Minibinder design against a 3'-5' exonuclease

The target was a 3'-5' exonuclease from a Chloroflexota bacterium.

Target sequence: MDFVAIDVETANSARASICQIGVARYTGGVLTDEWVSYIDPEGEFGVWQVQIHGIQASTVEGSPTYSDVVDELYAFLDDSIVVSHSPFDQQAITKSAVRYGVRPPRAQWVDSIVVAKRTWPEHANRGYKLDQMCDQLDYEFEHHDALEDAKAAGHVAISAVKYSGNSLSKWIGGSWA

Starting binder sequence: SLKDKLKDRTRGRDRDDDEEILRELRELFRGAPREQEAVRRAERRMRANDGEIPFEDLDLLGELFLEALQ

In silico complex, binder last:
Amino acid sequence: MDFVAIDVETANSARASICQIGVARYTGGVLTDEWVSYIDPEGEFGVWQVQIHGIQASTVEGSPTYSDVVDELYAFLDDSIVVSHSPFDQQAITKSAVRYGVRPPRAQWVDSIVVAKRTWPEHANRGYKLDQMCDQLDYEFEHHDALEDAKAAGHVAISAVKYSGNSLSKWIGGSWA
Amino acid sequence: SLKDKLKDRTRGRDRDDDEEILRELRELFRGAPREQEAVRRAERRMRANDGEIPFEDLDLLGELFLEALQ
């Protein structure tokens, strides 16, 4: 199974306020490449967002903007199945592309929350949060940055494919209806 | 905890308990009319948004939550 896992953090309530991106490429179910960068959101950091992820204006001082990283980021995302743990990341990437006047990536998006709910409906009482899924799947990770969170989402997707026998392409588009 | 629920929800990691989050915030904001109005607005917008609190409302509620802890 070939896919890219992604996670982003945003500086404020605007989806185009990305301040960190992490991506991990999987080829044949194996991690083969990774990339992480702080991003200058060119805007204010909300106190609530800083409380959540710890990234503040001083953290991203000197970092590239979204448009500065498009070539490198889209080398991962273009023509790929892209997994994230919720629609949040797709929304952030799409809105950032609009903000900076660049094309969106040519990605086929899969939401690992939807994948998990479809694969393990009996876990509804235990939850489908990223850390809850990792505990249920015995995957150890540290909630420190977007790259580690991306890899965790990738592990959920790999585990679901192995458990169900379905391909990731079944869940493309995030359509649940 | 409410803090953890709200952090996880704002990150988009889980959407299962938006009603519970609002109920807990309503209790926290007992006697605080401005904060209660923010909860009522979020509830109305959640119902218009397939049962999901909009991100803008989550951010405001998170800020009010931090202020209430001070």

All complexes here were modelled, and every binding outcome is a prediction rather than a measurement.

The first step changed the binder from D to Y at position 14, F to Y at 55 and E to L at 63. Predicted binding was essentially unchanged, so the starting binder remained the parent sequence. Y14 added target Y128 to its packing against K129, and Y55 added target S13 to R15 and F88. Position 63 still only grazed the target.

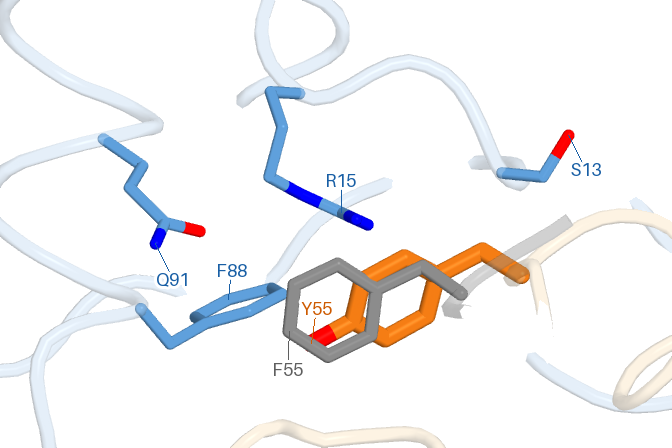
F to Y at position 55, with the old side chain gray, the new one orange, and target S13, R15, F88 and Q91 blue. Only one of the repeated predictions is pictured each time, with dashes for its possible hydrogen bonds; a bond that most other predictions lack is treated as absent in the text.

Next came K to H at position 5, G to Q at 62 and F to Y at 65, a predicted loss. The old residues at most brushed target W48, and the variant could not be placed reliably, so the contacts left the loss unexplained.

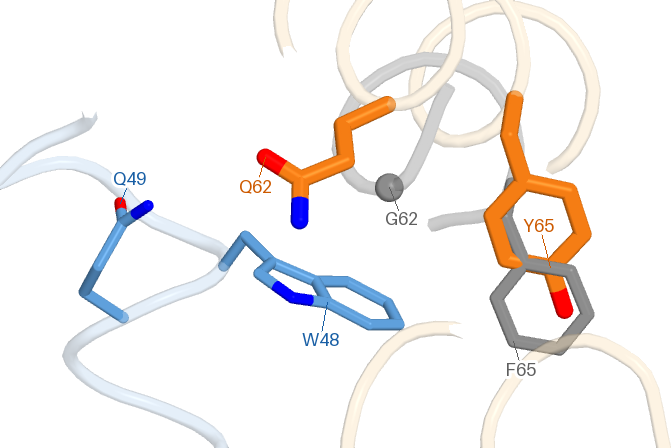
G to Q at position 62 and F to Y at 65, with target W48 and Q49.

With K to W at position 3 and T to V at 10, the modelled interaction got weaker. K3 had rested against target Q51, while T10 had hydrogen-bonded to target W48 and touched I52. The new pose was uncertain, but valine lacks the hydroxyl for that bond, which may have contributed.

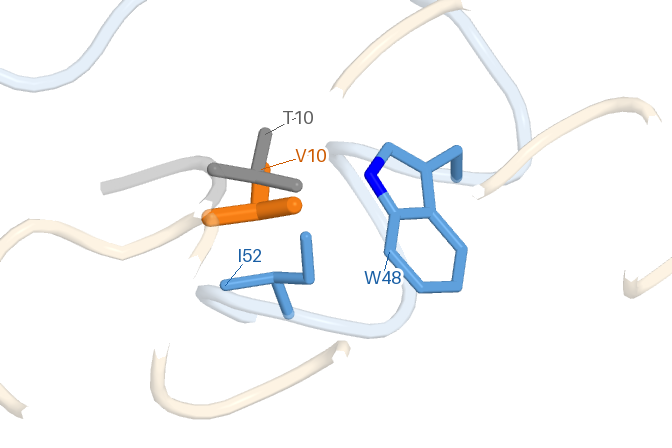
T to V at position 10, with target W48 and I52.

Mutating L to N at position 6 and K to R at 7 reduced predicted binding. Both old side chains had lain against target W48, and K7 also against I52. No dependable pose emerged, though polar asparagine plausibly suited the tryptophan ring less than leucine did.

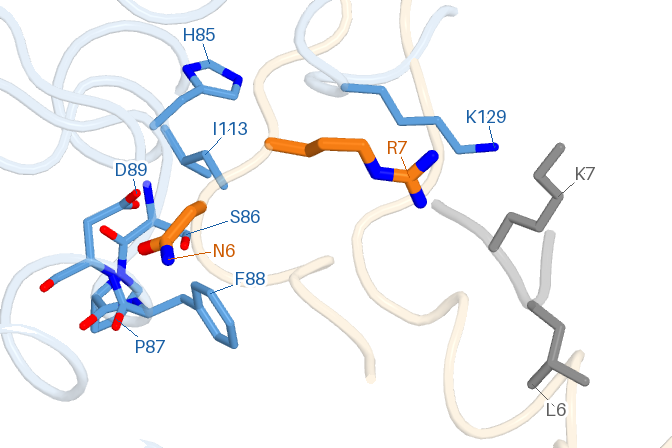
L to N at position 6 and K to R at 7, overlaid on the parent's pose, with target H85 to D89, I113 and K129.

The following step combined K to F at position 3, F to Y at 55 and D to V at 59. It gave a large predicted gain and became the parent sequence. Where K3 had met only target Q51, F3 also covered the hydrophobic W48 and I52. Y55 kept its ring against target R15 and F88 and added hydrogen bonds to target T10, Q49 and the N12 backbone. V59 traded a hydrogen bond with target Q49 for packing, and binder E56 gained a salt bridge to target R15. Y55 had made no such bonds in the first step, so its effect may have depended on the accompanying mutations.

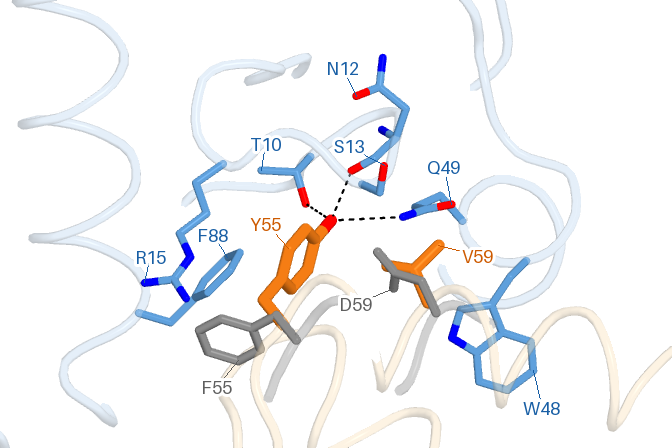
F to Y at position 55 and D to V at 59, with target T10, N12, S13, R15, Q49 and F88.

E to D at position 56 with L to V at 58 was inferior by the score. The shorter aspartate lost the salt bridge to target R15, perhaps for lack of reach, and V58 lost a faint contact with target W48. Elsewhere, the binder's own R15 parted from target P87 and D111.

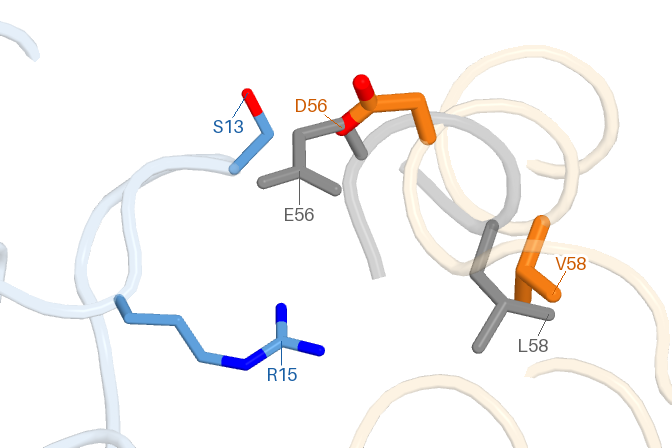
E to D at position 56 and L to V at 58, with target S13 and R15.

R to E at position 13, D to A at 18 and F to Y at 65 improved predicted binding, and all three were carried forward. R13 had formed salt bridges with target D7, E9 and D149. E13 gave these up and hydrogen-bonded to the backbone of target L130, a natural role for a carboxylate. Binder R11 still paired with that acidic cluster, so a second arginine may have been unnecessary. Position 18 made no lasting contact and 65 only skimmed target W48, making E13 the likeliest contributor, although it was not tested alone.

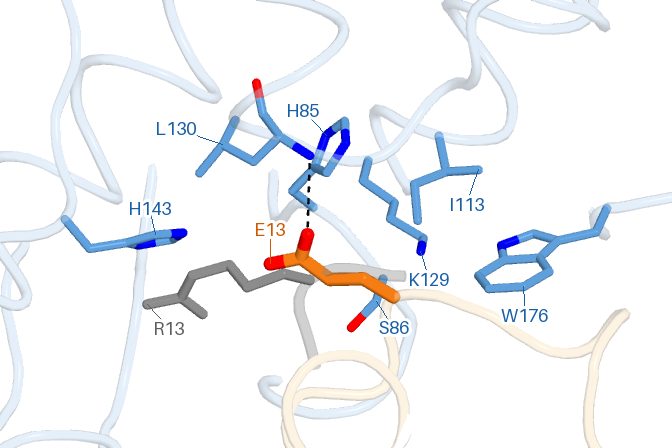
R to E at position 13, with target H85, S86, K129 and L130.

The next mutations, L to V at position 6, D to W at 8 and R to Q at 11, brought a large predicted loss. L6 had touched target W48, D8 had paired with target K129, and R11 with target E9 and D149. The variant had no trustworthy pose, but neutral glutamine could not have kept arginine's salt bridges, a plausible cost.

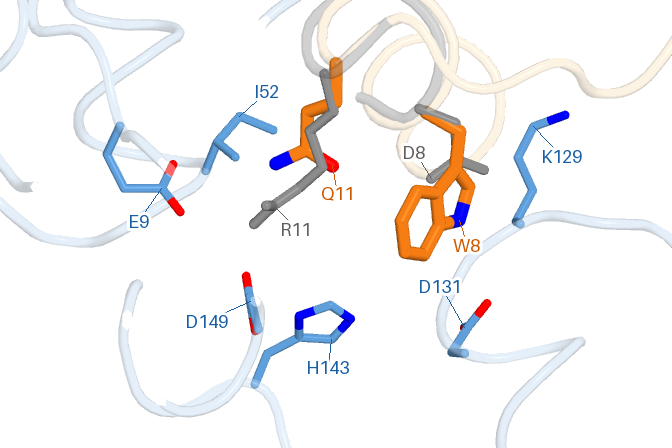
R to Q at position 11 and D to W at 8, with target E9, K129, D131 and D149.

After F to M at position 3, T to M at 10 and R to I at 15, the modelled interaction got much weaker. These removed the ring lying on target W48 and Q51, the hydroxyl bonded to W48, and an arginine touching target W176. With the new placement uncertain, the effects could not be separated.

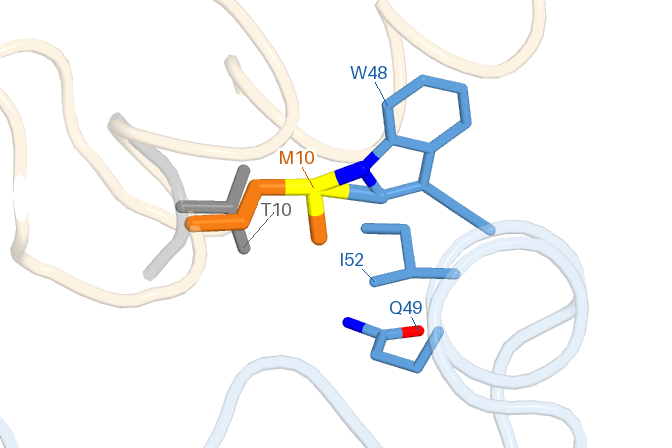
T to M at position 10, with target W48, Q49 and I52.

M to A at position 46 with V to N at 59 was superior by the score and became the parent sequence. Position 46 had no stable contact before or after. N59 stayed against target S13 and hydrogen-bonded to Q49, where valine had only packed. The original aspartate had also made this bond, so the site may prefer a polar partner without a charge.

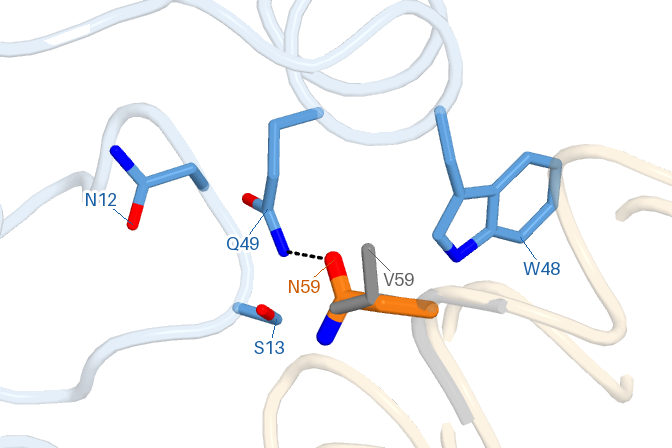
V to N at position 59, with target N12, S13, W48 and Q49.

Then E to Y at position 13, A to M at 32 and E to K at 63 reduced predicted binding. Y13 added packing against target S86 and I113 but lost the bond to the L130 backbone. K63 only brushed target V47, where glutamate had packed, and position 32 stayed off the interface. Binder Y55 also lost its hydrogen bonds.

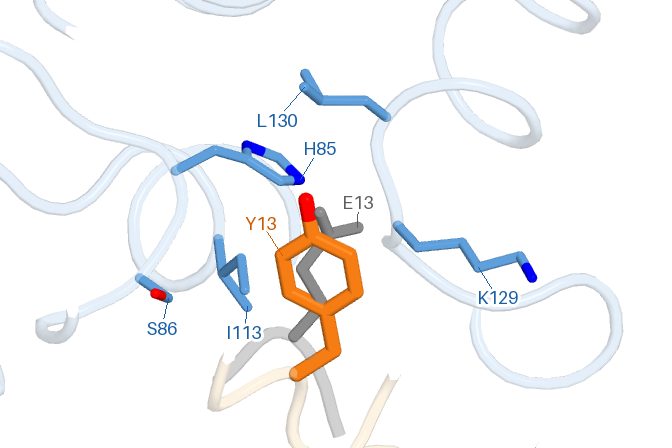
E to Y at position 13, with target H85, S86, I113, K129 and L130.

D to W at position 8 with E to W at 13 was far inferior by the score. W8 lay against target K129 and D131 without the former salt bridge to K129. W13 bonded to the backbone of target H85 instead of L130. The added bulk apparently did not compensate for the displaced polar contacts.

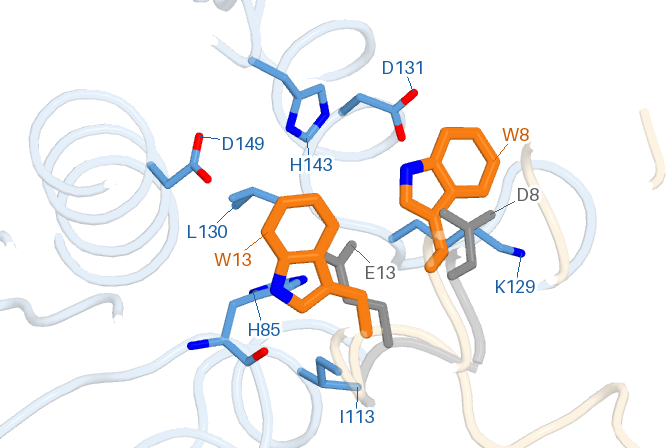
E to W at position 13 and D to W at 8, with target H85, K129, L130 and D131.

Changing E to Q at position 63 and L to F at 66 greatly reduced predicted binding. Q63 no longer rested on target V47. L66 had fitted against target V47, W48 and Q51, whereas F66 lost W48. The hydrogen bonds of binder Y55 vanished too, suggesting that the helix carrying all three residues had shifted.

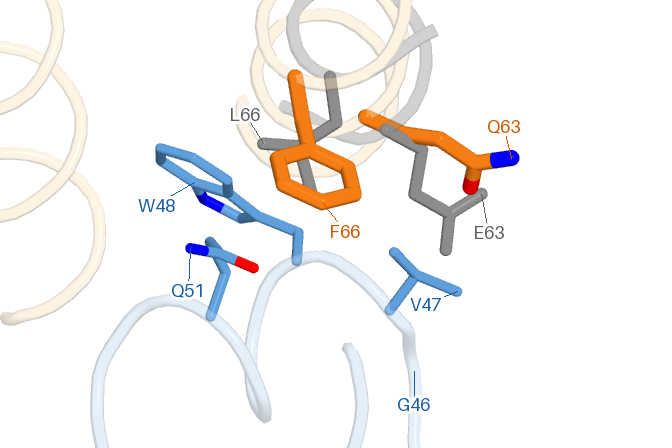
L to F at position 66 and E to Q at 63, with target G46, V47, W48 and Q51.

E to Y at position 13 and A to M at 32 returned, now with A to D at 48, and gave a predicted loss. Neither 32 nor 48 engaged the target. Y13 again lacked the bond to target L130, binder R11 lost its salt bridge to target D149, and Y55 its bonds to target T10 and N12. Together with the tryptophan variant, this suggested that aromatic rings fitted position 13 poorly.

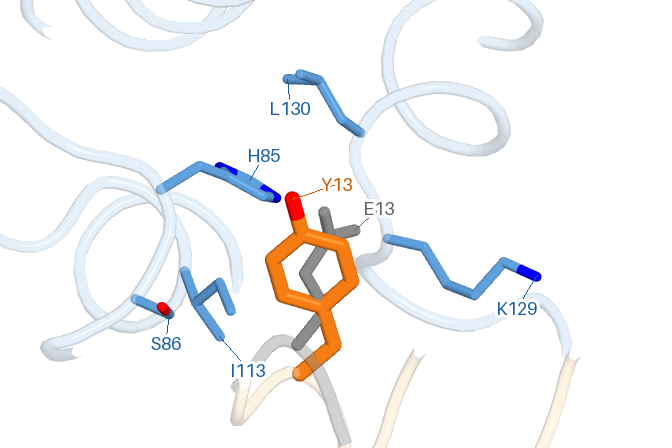
E to Y at position 13, among target H85, S86, I113, K129 and L130.

D to W at position 8 with Y to Q at 55 left predicted binding about level, and the parent sequence stayed. Q55 kept only the contact with target S13. W8 gave up the salt bridge to target K129 but hydrogen-bonded to D131 and reached Q132, while binder K7 paired with target D131. These gains may have offset the missing tyrosine contacts, and they suggested that W8 alone did not explain the earlier large losses.

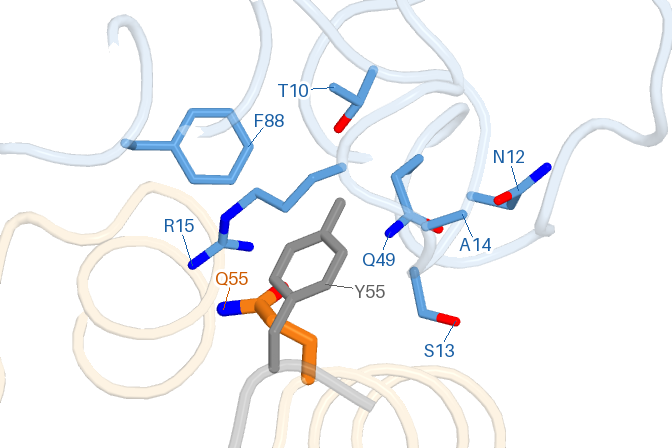
Y to Q at position 55, with target T10, N12, S13, R15, Q49 and F88.

With E to D at position 13 and Y to F at 55, the modelled interaction got far weaker. The shorter D13 lost the bond to target L130 and sat near the like charge of target D131. F55, having no hydroxyl, lost the bonds to target T10, N12 and Q49. Either mutation, or both, could have been responsible.

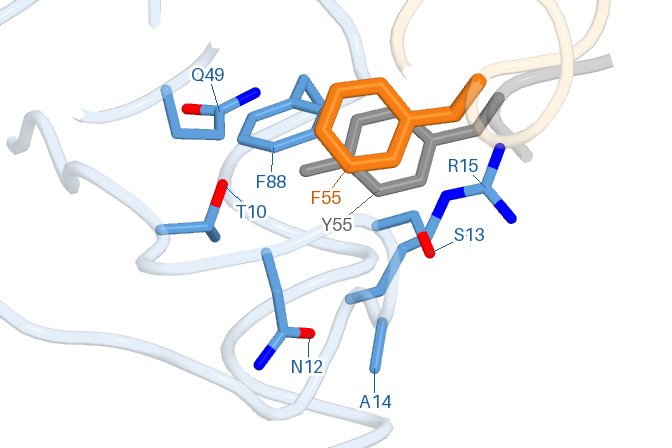
Y to F at position 55, with target T10, N12, S13, R15, Q49 and F88.

The best design was therefore the parent sequence carrying F3, E13, A18, A46, Y55, N59 and Y65. It was far superior to the start by the score, and its interface was predicted with confidence.

Final binder sequence: SLFDKLKDRTRGEDRDDAEEILRELRELFRGAPREQEAVRRAERRARANDGEIPYEDLNLLGELYLEALQ

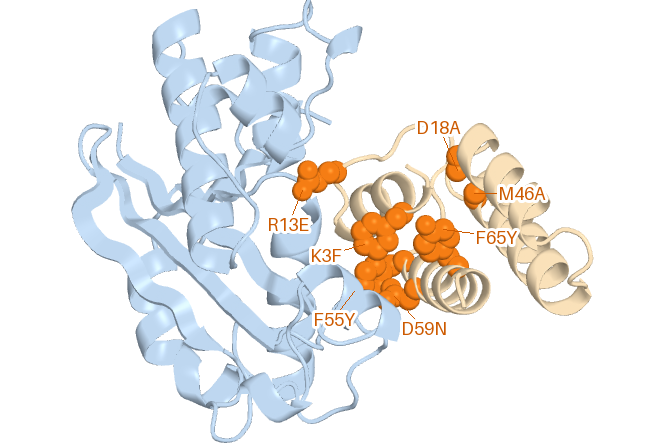
The final complex, with the target pale blue, the binder pale orange and the side chains that differ from the start as orange spheres.

Since mutations always came in groups, the preferences at single positions remain inferences. At target V47, W48, Q51 and I52, the predictions favored hydrophobic cover from binder F3, L6 and L66, with T10 supplying a hydrogen bond to W48. At the acidic target D7, E9 and D149, they favored keeping binder R11. They preferred glutamate at position 13, reaching the target L130 backbone, tyrosine at 55, combining ring packing on target R15 and F88 with hydrogen bonds, and a neutral amide at 59 facing target Q49.

The predictions argued against aromatic residues or aspartate at position 13, removing the hydroxyl at 10 or the charge at 11, replacing the leucines at 6 and 66, shortening E56, and returning to phenylalanine at 55. Overall, they favored well-placed hydrogen-bonding groups beside a hydrophobic patch, and added bulk was no reliable route to a predicted gain.